Client: Which surface of the target does this nanobody cover?

Consultant: It lies across several strands and neighbouring loops of tumor necrosis factor ligand superfamily member 11-like protein, from Clupeocephala.

Client: The target sequence is: MRPNTACLLPVSNLFQTDSVTALKNNSEAVIKETLLSERLTHDNEKKHRQSTPAAHLPIKPSRQTQRVVRATLLHWNPDQGHLSHFGYRDGRILVQKPGLYYIYAKTCFRHYEGLETYAGSGPGSSDGGVQLIQYVHQQRFSQSATSSSPVLMKTGSTRVWRRGDYHMCCQQQGGVFSLRPGDALFVSVSNSWMLDPEAEGSYFGAFRISK

The starting binder is: EVQLLESGGGEVQPGGSLRLSCAASGFTFSNYKMSWYRQAPGKQREWVSTINAFGFIAYAESVKGRFTISRDNAKNTLYLQMSSLRAEDTAVYYCAAVEGLGDVESGDDITTTPYWGQGTLVTVKP

Predicted structure:
């Protein structure tokens, strides 16, 4: 597998994608209400009841102020994403239906530290790199008194940080796993204080491939 | 400080009922997997029932159909409703709590050890 976490130069055009602006379009709202006639409402209810389990959740901004290196749990926004036949709480998506699932996560790190803040504060600057690692975990429902959440997938890179430079680095992974009702899935990342807070850059999801 | 305090134990005749409670404090109760264990004199502690943070429930085969685990997240309390009690149910019953996510230590796997209560004695008269 070639390096899958190419760090991107500043992508200012990403700030043009404003989901709030698109949702505020009155013509879209009118079309939705018009198409939600009672007949369409019945069809949508039937399709939802028979739909494949799927989750796609954008990242919830963190207010982390400390530069913690160790991996920390990420939180997501179910209200701004899609959840069908999954539960969500406190960073975990909850599996409700058994089956074979594709699970995926993308996290983007963004950081700028200007020369005026140079007093030796850059992350990992003394040793030449910052570890940007994404872990996807599964917590199986079990009888055990201990809780164990093994890693399903991890990906990452070591990023050399230069002061005065803007850095953006995204990591994305996915895989196929058997899941059972009561399992929870979650994501943690090292150096989470560097995460891009924009909802479109980072997301976590899963969908069932087969029963 | 994390605290788990069991109550509701006592003496009961065979076939009788008791309701155990476990009052919890010092952590976000709704995020925890909660369990009941029991230990009879001279025996190893054995699992009785578990309810996770999302409401999924499992029972040991020996209590299935007779015991009901539940939780009240608003009151930070775990319950065990016991019915059709038998002499072999005599034991000290313990509440256990474990978070699904502990502090992550740059490692691959996360393992969290449980907190335990002090226990409450249930005696079913022979």

Consultant: Numbering is sequential along each chain, not an antibody scheme. All structures and outcomes are computed rather than measured, with each effect coming from a comparison of predicted interfaces. Each step modifies the reference, meaning the best design so far, and is judged against it.

Client: Binder F56 in CDR2 rests against target F141, P181 and G182, while G107 in CDR3 grazes target Y135. What do F56->M and G107->P do to the strength of the complex?

Consultant: They are predicted to weaken it greatly, leaving no reliable pose to read contacts from. Losing the aromatic ring or stiffening the loop with proline could be responsible.

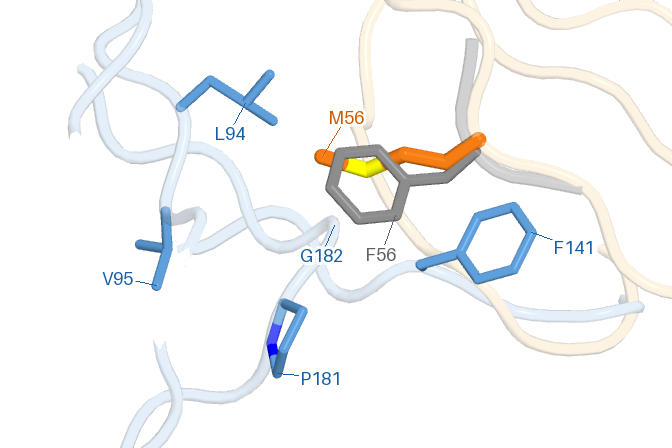
F56->M is overlaid on the reference pose near target F141, P181 and G182, with the old side chain gray, the new one orange and target residues blue. Dashes in these pictures mark polar contacts in a single prediction; the text follows the consensus of the predictions, so the two can differ.

Client: In CDR1, the backbone of S30 hydrogen-bonds to target R89; in CDR2, A58 touches target F141. What is the expected affinity change for S30->W with A58->I?

Consultant: A predicted decrease. The binder's placement is uncertain, so crowding by either larger side chain is only a guess.

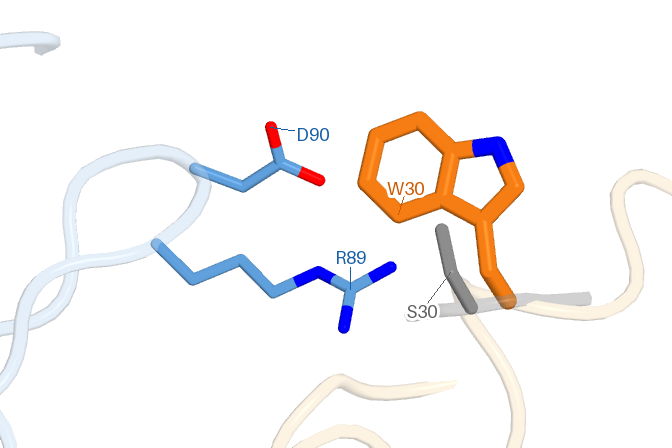
S30->W is shown beside target R89 and D90.

Client: Binder T50 also meets target F141, and S106 brushes target R70, A71 and Y135. Does the variant with T50->Y and S106->D bind less or more avidly than the reference?

Consultant: Far less avidly, by prediction, and without a dependable pose. Tyrosine may be too large beside F141, though the aspartate could also contribute.

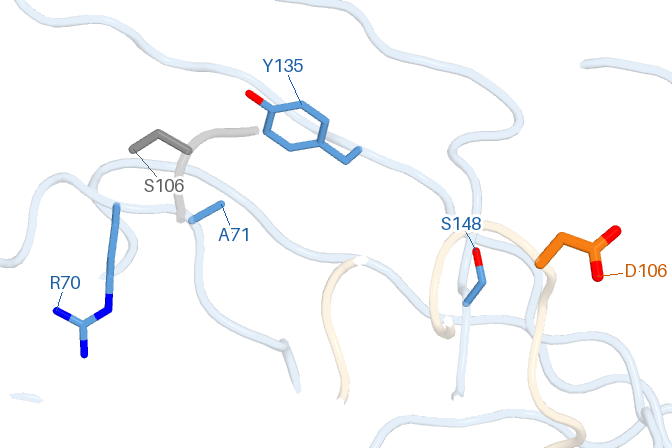
S106->D is overlaid on the reference pose near target R70, A71 and Y135.

Client: Binder L101 sits against target L73 and F186. Does L101->M, together with G107->L near target Y135, do anything to binding at all?

Consultant: Yes, modelled binding weakens sharply, and the new contacts are unclear. Methionine may fit that hydrophobic patch less well, or the loop may need glycine's flexibility.

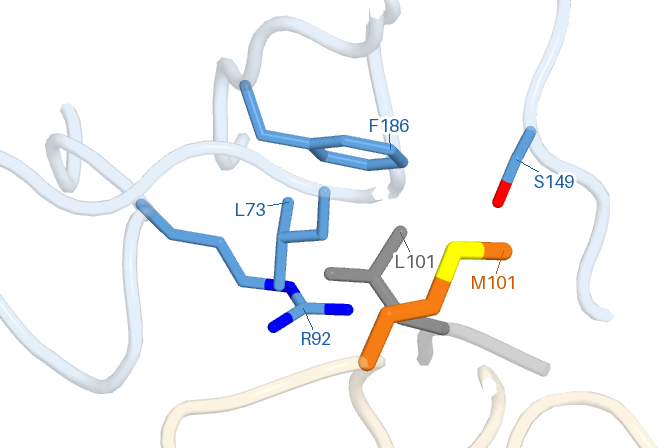
L101->M appears with target L73, R92 and F186.

Client: Binder F54 nestles among target R89, R92, L94 and A184, while D108 skims target H137 and V151. Is binding worse or better with F54->V and D108->Y?

Consultant: Much worse in the prediction, with no trustworthy placement. Valine probably cannot span the arginines and hydrophobic residues as a flat ring does, although its effect isn't isolated.

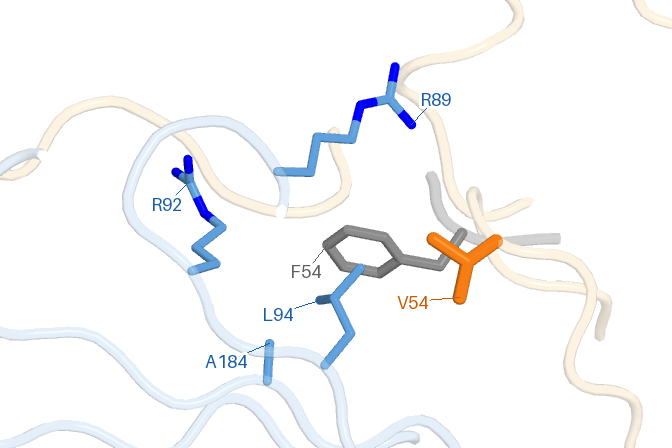
F54->V is shown among target R89, R92, L94 and A184.

Client: Binder N31 touches target D90. I110 contacts target H137, S149 and F186, pairing backbones with S149. True or false: with N31->D and I110->G, the binder no longer binds as well as the reference.

Consultant: True; it is expected to bind far less well. The pose is doubtful, but aspartate could repel D90, and glycine removes a hydrophobic side chain that may steady the pairing.

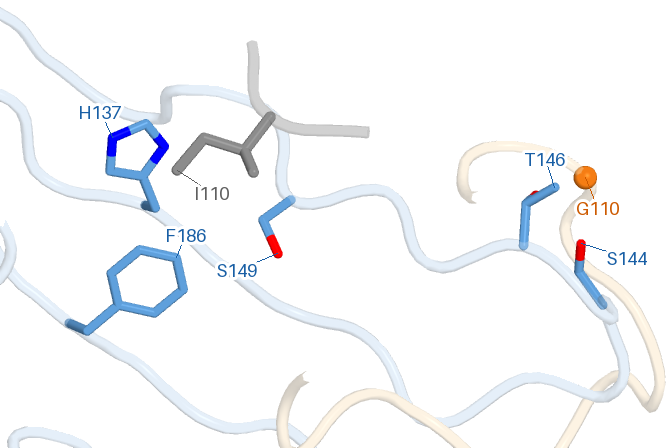
I110->G is overlaid on the reference pose near target H137, S149 and F186.

Client: Take S30->D, where the binder's backbone bonds to target R89, and L101->V, where leucine meets target L73 and F186. What does this step do to the complex's strength?

Consultant: Its computed strength falls steeply, and no clear arrangement emerges. The shorter valine may not reach the patch, but the aspartate's share is unknown.

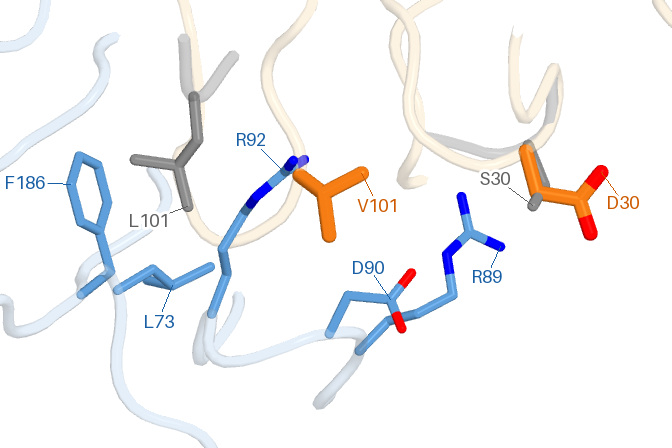
L101->V and S30->D are overlaid on the reference pose near target L73, R89, D90 and F186.

Client: Binder S106 lightly touches target R70, A71 and Y135, as T111 does target S147 and S148. How should affinity shift with S106->M and T111->E?

Consultant: A large decrease is predicted, with the pose unresolved. Such faint original contacts don't explain it.

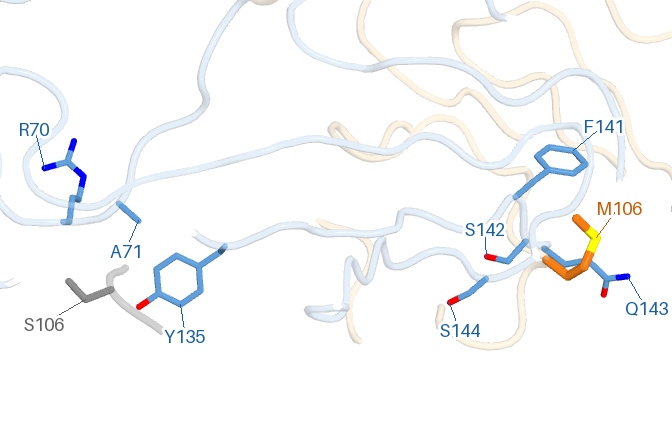
S106->M is overlaid on the reference pose near target R70, A71 and Y135.

Client: Binder T112 pairs backbones with target S147, and D108 just reaches target H137 and V151. Do D108->L and T112->H make binding less or more avid?

Consultant: Much less avid, the prediction says, and it offers no firm contacts. A bulky histidine might disturb the pairing, or leucine might be left exposed to water.

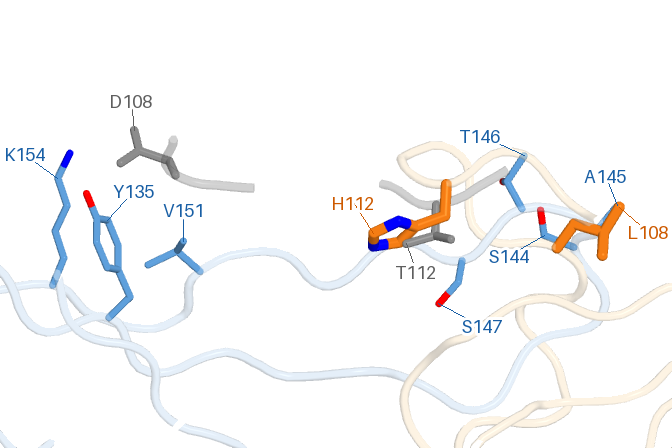
T112->H and D108->L are overlaid on the reference pose near target T146, S147 and V151.

Client: The backbone of binder G100 bonds to target S149. Does G100->R, with S106->T at the light contact near target A71, affect binding at all?

Consultant: Yes, it lowers predicted affinity. The geometry is uncertain, but a new positive charge may be unwelcome near target R92.

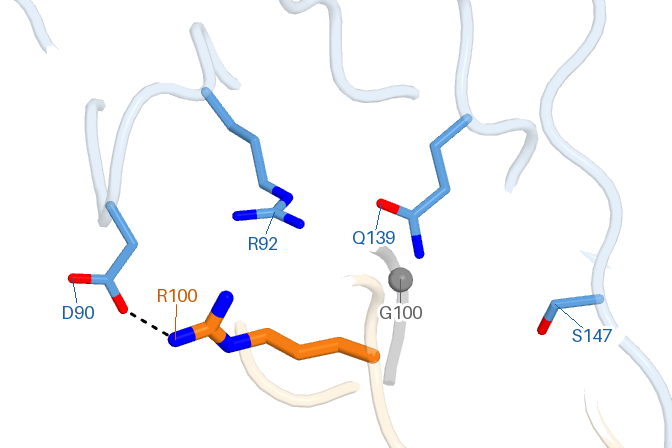
G100->R appears with target D90, R92, Q139 and S147.

Client: Binder D109 leans on target P150 and bonds to the backbone of target V151. Is binding worse or better with D109->G plus G100->E, at that same S149 contact?

Consultant: Far better, as modelled, so both changes enter the reference. The E100 backbone now bonds to target R92 and Q139, and binder G102 gains a backbone bond to target D90. G109 only grazes its neighbours. Glycine may let the loop resettle while glutamate's charge suits R92, but neither can be credited alone.

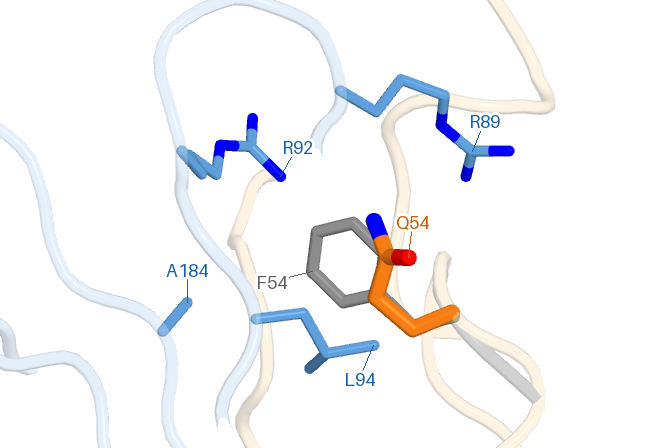
F54->Q is overlaid on the reference pose near target R89, R92, L94 and A184.



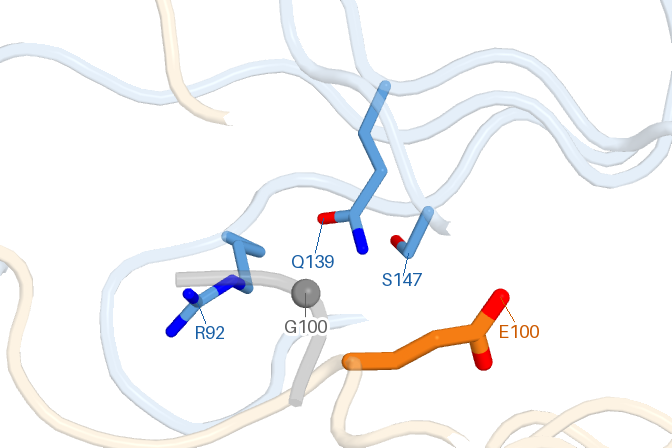
G100->E is shown with target R92, Q139 and S147.

Client: Which step comes just before that one, still compared with the starting binder?

Consultant: F54->Q with S106->L, replacing the ring among target R89, R92, L94 and A184 and the serine near target A71. Predicted binding is far worse, with no settled pose, so neither is kept. As with valine, losing the ring is a plausible cause.

Client: In the new reference, binder A58 touches target F141, and D103 lies near the like-charged target D90. What do A58->K and D103->E do to the strength of the complex?

Consultant: They strengthen it in the prediction, and both are carried forward. K58 lies against F141 and bonds to its backbone. E103 bonds to target H75, though it remains near D90, and binder I110 loses its packing against target S149. The longer side chains probably help by reaching new polar partners.

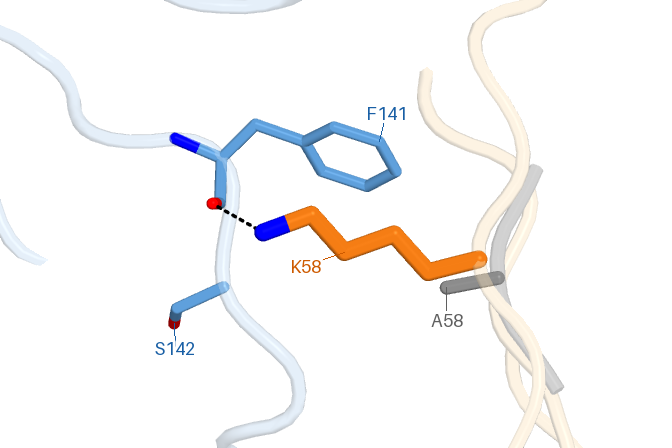
A58->K appears beside target F141 and S142.

Client: Binder K58 holds target F141, and L101 now rests on target R89 and R92. What affinity change is expected for K58->Y with L101->K?

Consultant: A large predicted decrease. Y58 still touches F141 but loses the hydrogen bond, and K101 only skims the target. Binder S30 and K33 lose bonds to target R89 and S142 respectively, and binder N52 leaves F141, although W47 and F54 gain some packing. Repulsion between lysine and the arginines may add to the cost of the lost bonds.

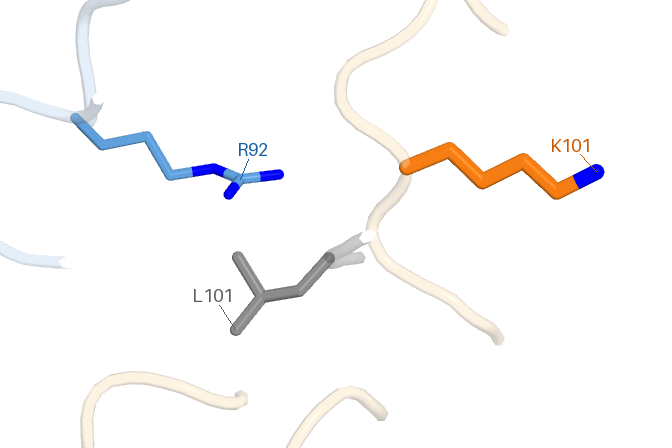
L101->K is shown near target R92, with the old binder overlaid on the new pose.

Client: Binder E100 bonds through its backbone to target R92 and Q139, while G107 brushes the surface around target Y135. With E100->D and G107->F, does the binder hold on less or more avidly?

Consultant: Less avidly, as computed. D100 bonds to target Q139 and S147, and F107 lies against Y135 and bonds to it through the binder's backbone. However, the bonds from position 100 to R92 and from binder G102 to target D90 disappear. The loop seems to shift, giving up more than it gains.

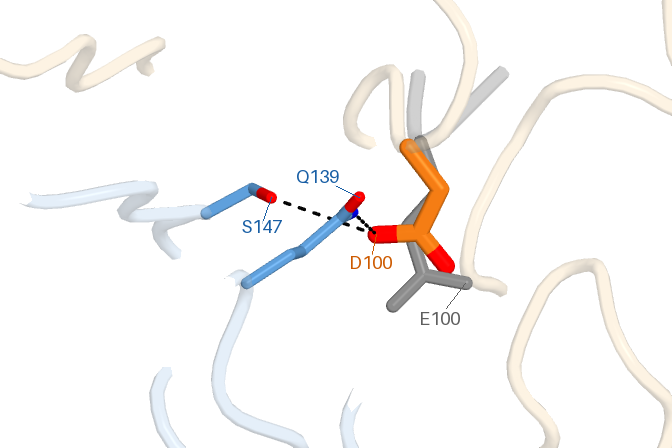
E100->D appears with target Q139 and S147.

Client: Binder V98 sits on target T146 and S147, and I57 grazes target F141. Does I57->N with V98->Y do anything to binding?

Consultant: Yes, it greatly weakens predicted binding. N57 still grazes F141, but Y98 moves onto target A145. Binder framework residue Y37 loses its packing there and its bonds to the backbone of target Q143 and A145, suggesting that the larger ring displaces it.

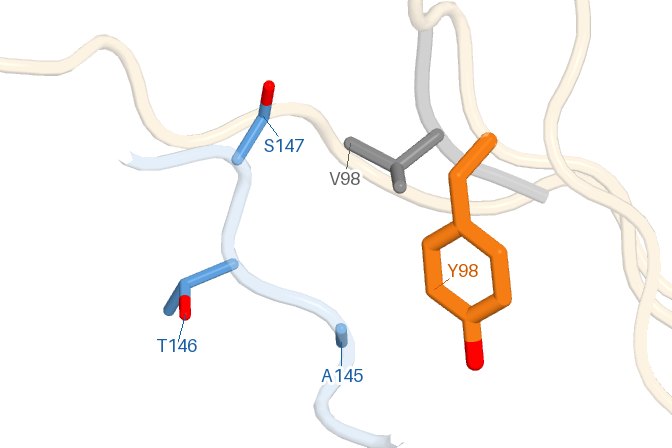
V98->Y is shown beside target A145, T146 and S147.

Client: Which design ranks best overall?

Consultant: The one carrying A58->K, G100->E, D103->E and D109->G, which has a confident modelled interface and is predicted to bind far better than the start: EVQLLESGGGEVQPGGSLRLSCAASGFTFSNYKMSWYRQAPGKQREWVSTINAFGFIKYAESVKGRFTISRDNAKNTLYLQMSSLRAEDTAVYYCAAVEELGEVESGDGITTTPYWGQGTLVTVKP

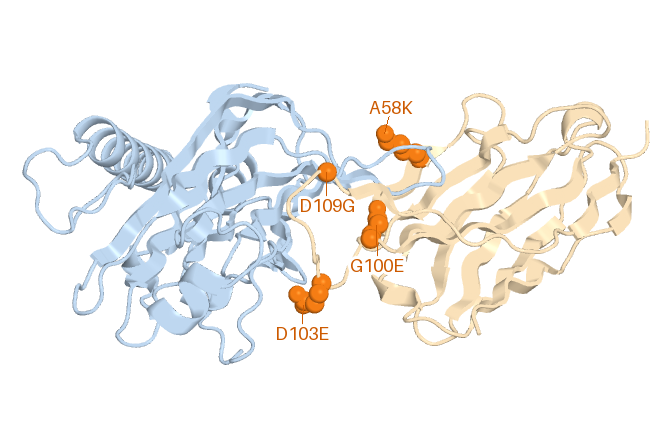
The whole final complex shows the target in pale blue, the binder in pale orange and the side chains that differ from the start as orange spheres.

Client: What does this target want from a binder?

Consultant: The changes come in pairs, so individual preferences are inferences. In CDR2, the predictions favor aromatic F54 against target R89, L94 and A184, with aromatic F56, compact T50 and long, hydrogen-bonding K58 around target F141. In CDR3, they favor a small V98 that leaves room for binder Y37, glutamate at 100 together with glycine at 109, leucine at 101, and E103 reaching target H75. Binder I110 and T112 pair backbones with the target strand at S149 and S147.

They disfavor losing the CDR2 rings, adding bulk at binder 50, 98 or 112, replacing G107, and placing positive charge at 100 or 101, near target R92.